Biochemist: What surface does this 70-residue minibinder cover on its target, a PsbP C-terminal domain-containing protein from an unclassified Picosynechococcus?

Target sequence: MRKKFIWAASLGLLAIAGCGTDTAPTEAGGENATAQQGAPKAPAKDTQTVVITDSAVSLNFPKGWYENPDEYPYDVQYFSNNQRMNTGVFLYNTNDFASAIDAEAILELQVEDLSSKRENFTEIQPLTTTDLPDKIVTTTVFSGEKDTSAFYYKFTVVEFKDNPELLAVTLQVAFPSEWDKSRPILEEITQSLAIAPSETPESTEEVETPEAAPETAE

Starting binder: GKREALKDLQKRLPLTKSERRAVDILLSDALDPNLSDEIVIRNLRTAARFAADHADDIEEVIRGIEAGEL

Structure prediction before any mutation:
């Protein structure tokens, strides 16, 4: 990693060194779908599933995206291969608060905080809530400037219907000039947020043969 | 001063995990020396909402800034 092209401001300067003991992300097979007349409906072609450390929450990133190698304040942060997009995720538990804190309040927390650190911070997409079978997704988008560069900031909070105390917040960053291409990629990432199914790897003895060297470092 | 008071809050408040995430983001951002007192106080008021069980400690710092004592 040589330089940080699109280092959007991290929301926390106190990086809690919290590299959990999580498993490496699983590469997920993608599928290639051709956009039809009118709109590209295809998901990202190839994805990888990441389980957030010390949690049951997972999400999918496009293959080639990589975890920020530096300390970061999120529970997880991944950059696109060219570093022109990134996604950071915070997990919250609403039972931790002494007052009634809901998803919208947490989303406003992230927006108000970033507004104090950016010039010309302007809403470009109003707060919109989508009710899905497994989750409720609330999103807003702002433009802002830092150090002469302009960025779009997509804030999303996800409530999980099977775990209503658990909230996932994403902050996603992209360049305005690329927004039409970036937005559907970023939306696919946030929509992939899920409670990972509870699975116990069965240690059924396999008479197994040697296998190619697995890649687990990085 | 203001900076020391913010760091003291981060260090001494016995916050739950989610409270700490919210409060530490807001207080760490308020350490930027270029921010106006108005923005720092706004961050502190938000922190008091997220850590309502510690709001009195946070509001004491707000009052100190408003009085020009921090």
């Amino acid at each position: 990693m040589r330089k940080k092209f699109i280092w959007a401001a991290s929301l926390g300067l106190l990086a809690i060194a919290g590299c959990g003991t999580d498993t490496a992300p699983t590469e997920a097979g993608g599928e290639n779908a051709t956009a039809q007349q009118g709109a590209p409906k295809a998901p990202a072609k190839d994805t990888q599933t990441v389980v957030i450390t010390d949690s049951a929450v997972s999400l999918n990133f496009p293959k080639g995206w990589y975890e920020n190698p530096d300390e970061y304040p999120y529970d997880v942060q991944y950059f696109s291969n060219n570093q022109r997009m990134n996604t950071g995720v915070f997990l919250y538990n609403t039972n931790d608060f002494a007052s009634a804190i809901d998803a919208e309040a947490i989303l406003e927390l992230q927006v108000e905080d970033l507004s104090s650190k950016r010039e010309n911070f302007t809403e470009i997409q109003p707060l919109t809530t989508t009710d899905l079978p497994d989750k409720i997704v609330t999103t807003t988008v702002f433009s802002g400037e830092k150090d002469t560069s302009a960025f779009y900031y997509k804030f999303t909070v996800v409530e999980f219907k099977d775990n209503p105390e658990l909230l996932a917040v994403t902050l996603q960053v992209a360049f305005p000039s690329e927004w039409d291409k970036s937005r559907p990629i970023l939306e696919e990432i946030t929509q992939s947020l899920a409670i990972a199914p509870s699975e116990t790897p069965e240690s059924t003895e396999e008479v197994e043969t040697p296998e190619a060297a697995p890649e687990t470092a990085e | 001063g203001k900076r020391e008071a913010l760091k003291d809050l981060q260090k001494r408040l016995p916050l739950t995990k989610s409270e700490r995430r919210a409060v530490d983001i807001l207080l760490s951002d308020a350490l930027d020396p270029n921010l106006s007192d108005e923005i720092v106080i706004r961050n502190l008021r938000t922190a008091a909402r997220f850590a309502a069980d510690h709001a009195d400690d946070i509001e004491e710092v707000i009052r100190g800034i408003e009085a020009g004592e921090l």

Structural biologist: Its second and third helices cover a hydrophobic patch that includes target F90, Y92, F97, I101 and L109, bordered by acidic D75, D96, E112 and D113. All structures and outcomes here come from computation, not experiment. Swaps are always in the binder, and the residues they contact are the target's.

Biochemist: Binder T16 hydrogen-bonds to the D96 backbone, and F50 nestles among F97, I101, A105, I106 and L109. Is T16Y with F50W worth making?

Structural biologist: Probably not; binding is predicted to fall sharply. Y16 loses the hydrogen bond, and the binder shifts, with W50 leaving A105 and forming a backbone bond to A98. Both rings may be too bulky, though their effects can't be separated.

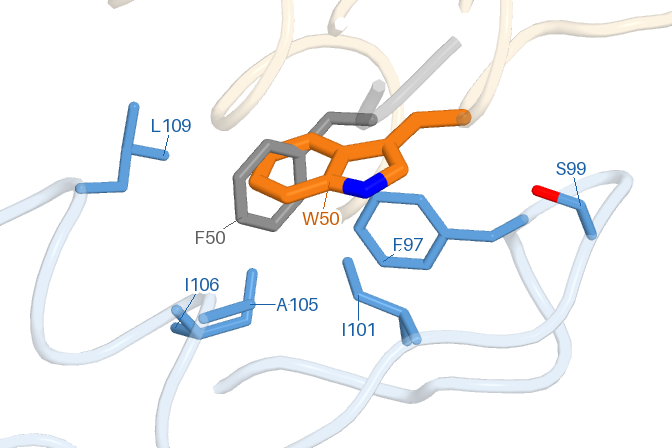
F50W among target F97, I101, A105 and L109, with the old side chain gray, the new one orange and target residues blue. These views use one predicted model apiece and draw its polar contacts as dashes; a bond that most other predictions lack is treated as absent in the text.

Biochemist: Binder I25 touches F90 and D113, D29 pairs with K117 but sits near D113, and D53 rests on A98. Is I25M, D29M and D53N a gain-of-binding mutant?

Structural biologist: Yes, it gains predicted binding and becomes the working design. In a shifted pose, M25 meets W7, L109, Q110 and D113, while M29 lies along E112, D113 and S116. N53 only grazes A98, which binder A52 now contacts. Flexible, uncharged side chains plausibly suit this acidic helix, and losing D29 should relieve repulsion, but no swap is isolated.

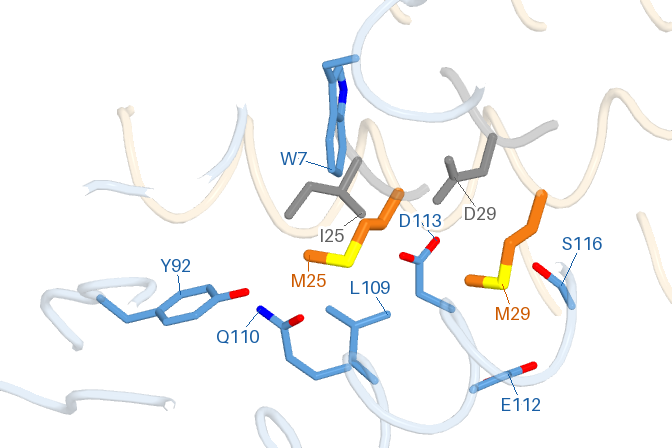
I25M and D29M beside target W7, L109, E112, D113 and S116.

Biochemist: Binder Q10 has no lasting contact, and E19 leans on D96 and F97. Is Q10I with E19W enhancing, neutral or detrimental?

Structural biologist: Strongly detrimental to predicted affinity. No reliable bound arrangement emerges, so there are no contacts to explain why.

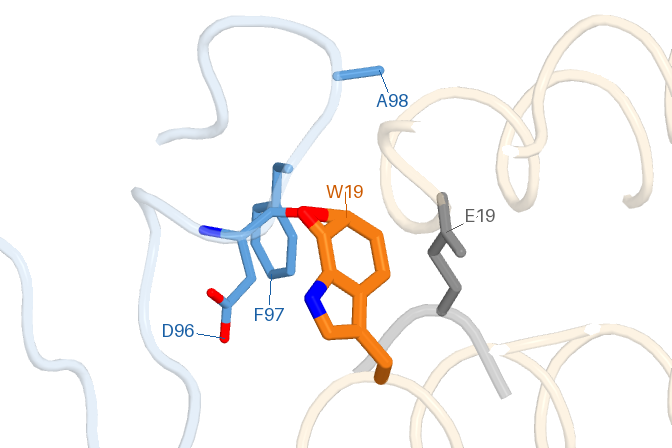
E19W near target D96, F97 and A98.

Biochemist: Binder K17 forms a salt bridge with D75, F50 sits in the hydrophobic patch, and Q10 has no partner. Does the Q10M, K17W and F50I mutant retain less affinity than the working design?

Structural biologist: Yes, far less is predicted, and the binder can't be placed with confidence. Losing a charge pair and an aromatic anchor could be responsible.

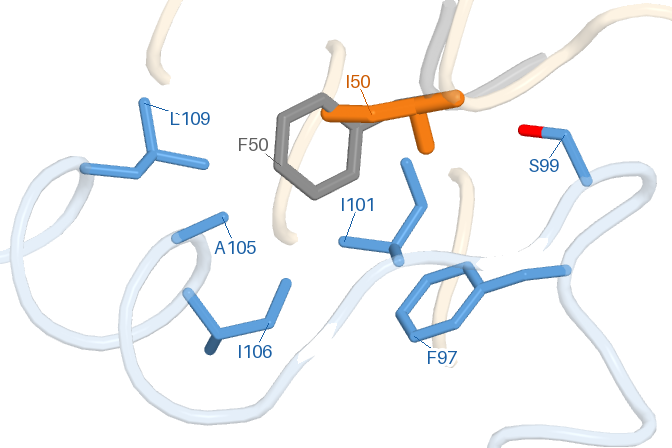
F50I among target F97, I101, A105 and L109.

Biochemist: Binder S18 hydrogen-bonds to N93 and D96, M25 reaches from W7 to D113, and N53 brushes A98. Are S18D, M25I and N53D worthwhile?

Structural biologist: Probably not; a steep drop in binding is expected, with no trustworthy pose. Aspartate at 18 might repel target D96, although the two reversions could also contribute.

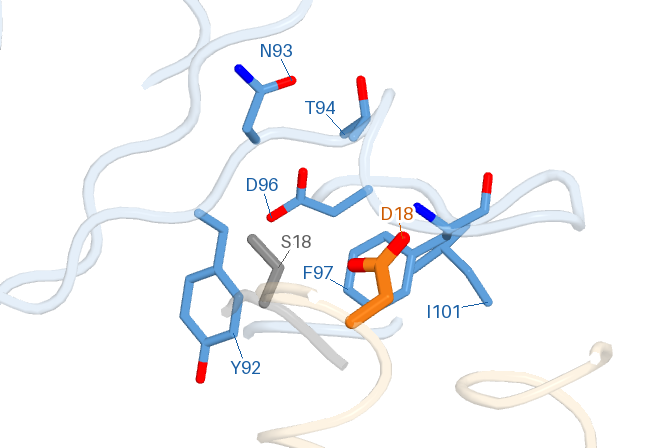
S18D laid onto the earlier design's pose, near target Y92, N93, D96 and F97.

Biochemist: Binder K17 pairs with D75, D24 skims F5 and W7, and M25 contacts W7, L109, Q110 and D113. Do K17Y, D24L and M25L bring a gain?

Structural biologist: No, modelled binding falls heavily. Y17 trades the salt bridge for a hydrogen bond, L24 finds no steady partner, and L25 keeps only D113 as the binder moves. Branched leucine may lack methionine's reach, and the lost charge pair may add to the cost.

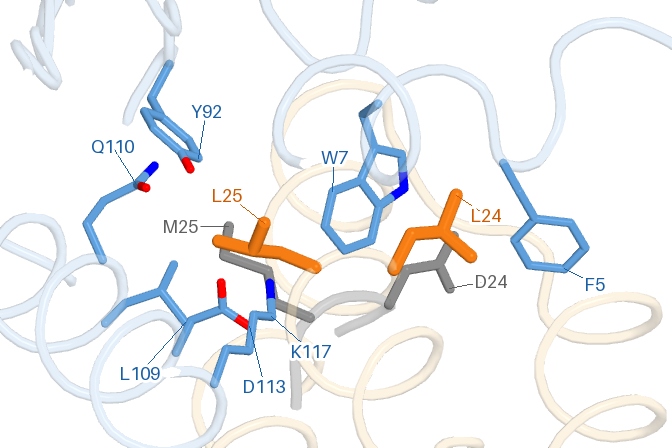
M25L and D24L with target F5, W7, L109 and D113.

Biochemist: How would you classify S18T, M25Q and M29H? The serine bonds to N93 and D96, and both methionines lie against the target helix carrying D113.

Structural biologist: Highly detrimental in the prediction. T18 loses the N93 bond. Q25 hydrogen-bonds to Q110 and D113, and H29 to W7 and K117, but the binder shifts and its K17 loses the salt bridge. The new polar contacts apparently don't repay the disruption.

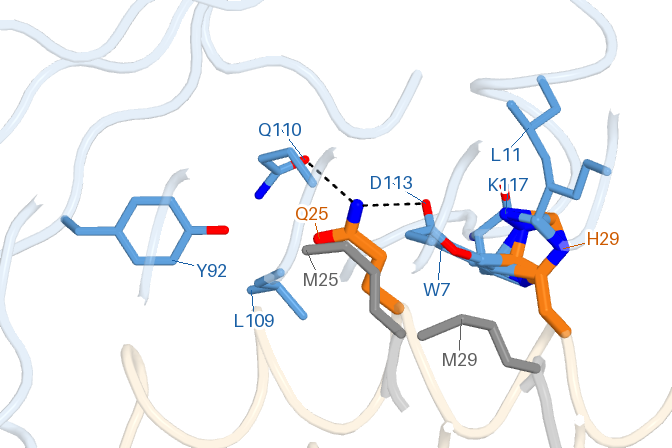
M25Q and M29H with target W7, L11, Q110, D113 and K117.

Biochemist: Binder R21 pairs with D75, bonds to the P73 and L91 backbones, and rests against F90 and Y92; N53 grazes A98. Do R21Y and N53I leave less affinity?

Structural biologist: Yes, much less, as computed. Y21 keeps the aromatic neighbours and hydrogen-bonds to D75, but the salt bridge and both backbone bonds disappear. I53 still hardly reaches A98. The likelier cause is losing arginine's charged head, which donates several hydrogen bonds at once.

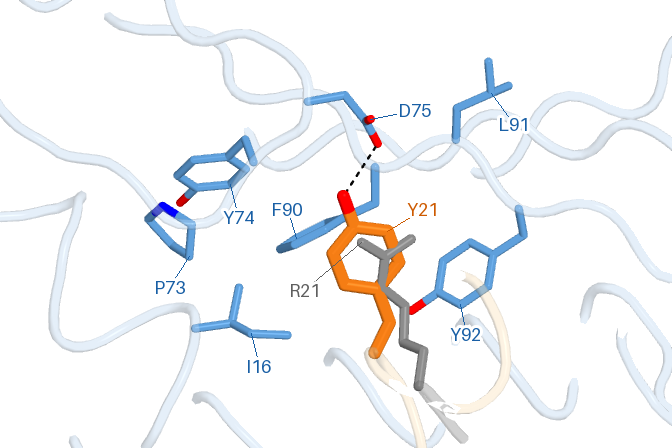
R21Y among target P73, D75, F90, L91 and Y92.

Biochemist: Binder K7 has no stable contact, while M29 lies along E112, D113 and S116. Is K7R with M29Y worth a try?

Structural biologist: Probably not; binding is predicted to fall. R7 stays unengaged, and Y29 leaves E112 and D113, touching S116 and K117 in a shifted pose. A rigid ring may follow this helix less well.

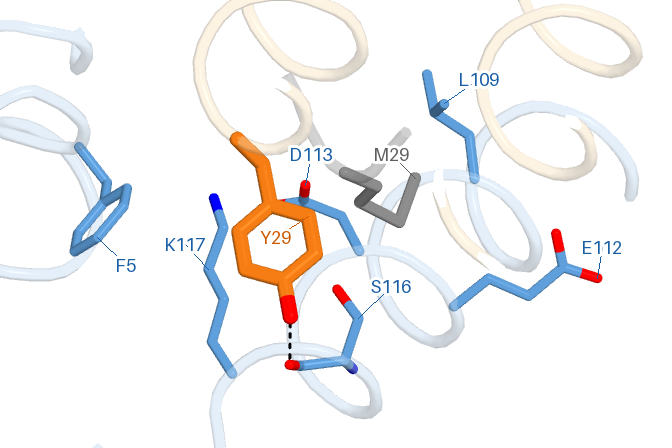
M29Y beside target E112, D113, S116 and K117.

Biochemist: Do Q10R, T16N and M29N count as a gain? Binder Q10 is free, T16 bonds to the D96 backbone, and M29 covers E112, D113 and S116.

Structural biologist: No, the mutant loses predicted binding. R10 remains free and N16 preserves threonine's contacts, but N29 offers only a hydrogen bond to D113. The pose shifts, and binder R21 releases P73. Reduced packing at 29 is a plausible cause.

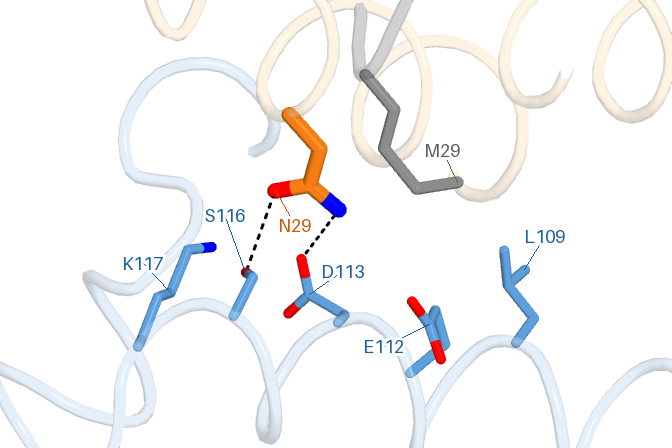
M29N near target E112, D113 and S116.

Biochemist: Take again the serine bonded to N93 and D96, and the methionines flanking target D113. Is S18N, M25Q and M29R enhancing, neutral or detrimental?

Structural biologist: Detrimental, by a large computed margin. N18 loses the bond from its backbone to D96, Q25 keeps only Q110 and D113, and R29 touches just S116, forming no salt bridge despite the nearby acids. The binder shifts, and these polar replacements seem to fit less closely.

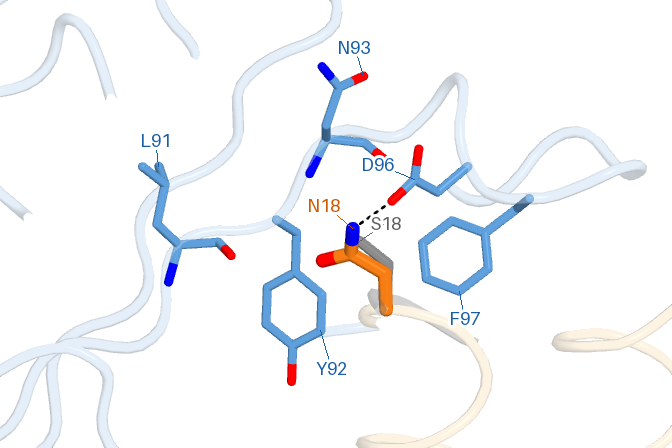
S18N beside target Y92, N93, D96 and F97.

Biochemist: In the working design, I39 has no steady target contact and N43 just brushes E112. Does I39D with N43L retain less affinity?

Structural biologist: No, it is predicted to hold more, so both swaps join the working design. D39 remains unengaged and L43 only brushes E112, but the pose adjusts and binder M25 reaches F90. The swapped residues' contacts don't explain the gain, which may be indirect.

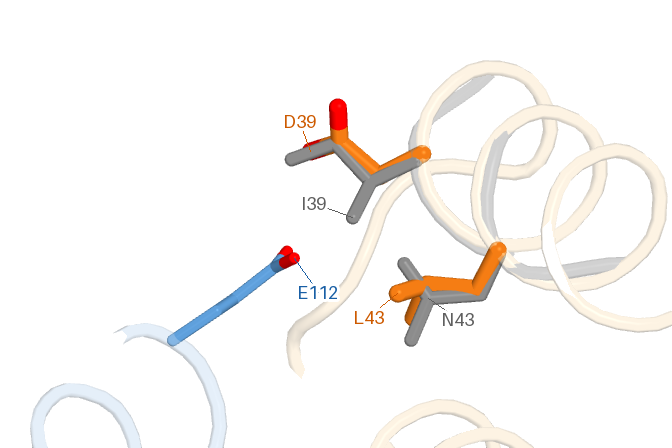
N43L and I39D with target E112.

Biochemist: Binder M29 still covers E112, D113 and S116, and L31 has no regular partner. Are M29D and L31M worth adding?

Structural biologist: Probably not; weaker binding is expected. D29 hydrogen-bonds to S116 but puts its negative charge beside D113, while M31 stays unengaged. Repulsion and lost packing are the likely costs.

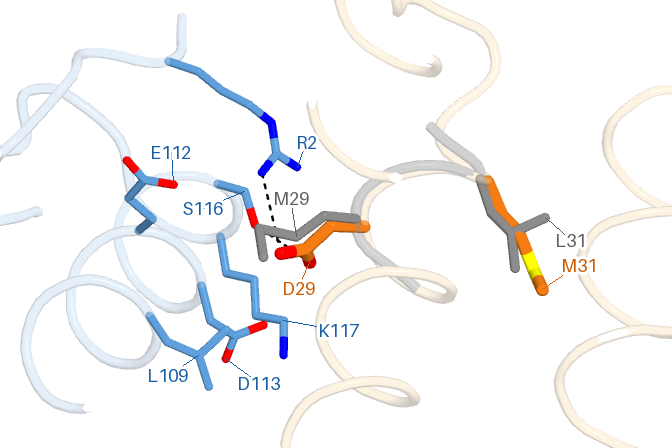
M29D and L31M with target E112, D113, S116 and K117.

Biochemist: With binder T16 bonded to D96 and M29 on the acidic helix, should T16L plus M29W be considered a gain?

Structural biologist: No, modelled binding declines. L16 touches D96 without the hydrogen bond. W29 contacts L109, E112 and D113, even bonding to the last, but binder M25 loses F90 and binder F50 loses A105. Accommodating the large ring may loosen packing elsewhere.

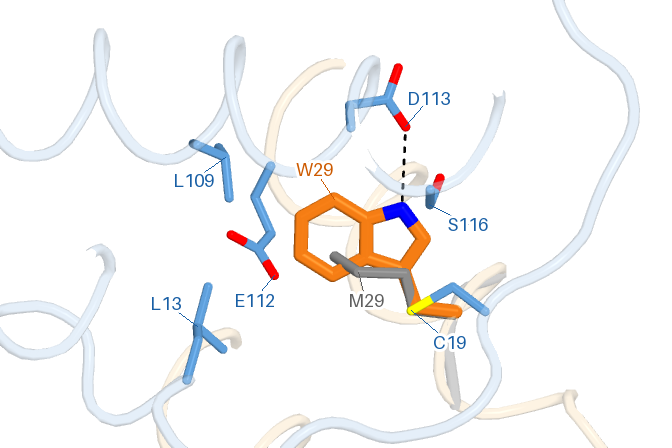
M29W near target L109, E112 and D113, with the old binder laid onto the new pose.

Biochemist: Binder A52 rests on A98, and M29 on E112, D113 and S116. Where do you class M29N with A52P?

Structural biologist: As detrimental to predicted affinity. N29 hydrogen-bonds to D113 and S116, and P52 touches A98 and S99, but binder E19 loses D96 and binder M25 loses F90. Hydrogen bonds again seem a poor exchange for methionine's packing, though proline could also strain its loop.

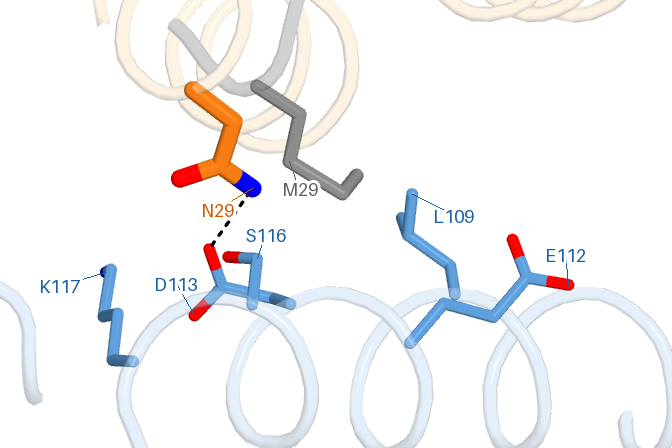
M29N alongside target E112, D113 and S116.

Biochemist: Binder E19 leans on D96 and F97, S28 has no settled contact, and M29 lines the acidic helix. Do E19I, S28V and M29H leave less affinity than the working design has?

Structural biologist: Yes, far less is predicted. I19 keeps both neighbours, V28 gains none, and H29 touches only S116. Binder T16 and S18 each lose a hydrogen bond to D96, suggesting that two parts of the interface weaken together.

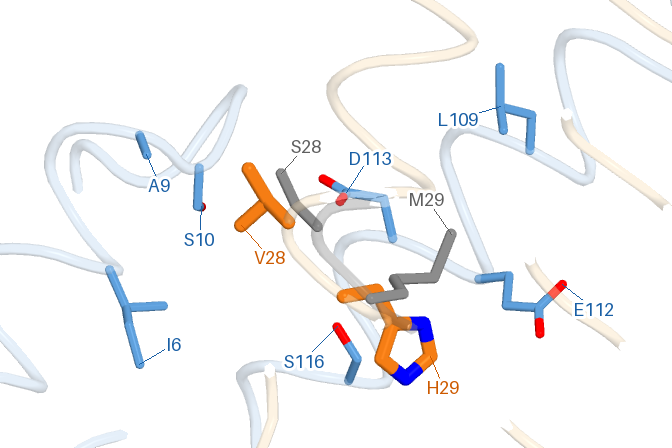
M29H and S28V with target E112, D113 and S116.

Biochemist: Which design is best overall?

Structural biologist: The one carrying I25M, D29M, I39D, N43L and D53N, whose predicted binding is far better than the starting design's, with a confidently modelled interface.

Its sequence: GKREALKDLQKRLPLTKSERRAVDMLLSMALDPNLSDEDVIRLLRTAARFAANHADDIEEVIRGIEAGEL

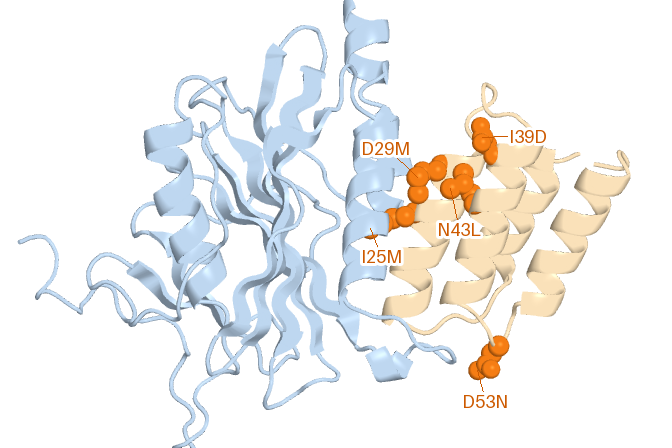
The whole final complex, with the target pale blue, the binder pale orange and side chains that differ from the start as orange spheres.

Biochemist: So what does this target want from a binder?

Structural biologist: The predictions favor small hydroxyl side chains at binder 16 and 18, with threonine bonding to target D96 and serine to both N93 and D96. They favor positive K17 and R21 facing target D75, with arginine also securing the nearby backbone. Binder F50 suits the patch of F97, I101, A105 and L109, and binder L26 adds contact with L109.

Along the target's acidic helix, they favor flexible, uncharged methionines at binder 25 and 29. Binder D39 and L43 are favored as a pair, for unclear reasons. Because every mutant combines swaps, preferences at single positions remain inferences. With that caution, the predictions argue against acids facing target D96 from position 18 or D113 from position 29, against giving up the charges at 17 and 21, and against replacing either methionine with branched, polar or aromatic side chains, even ones that add hydrogen bonds.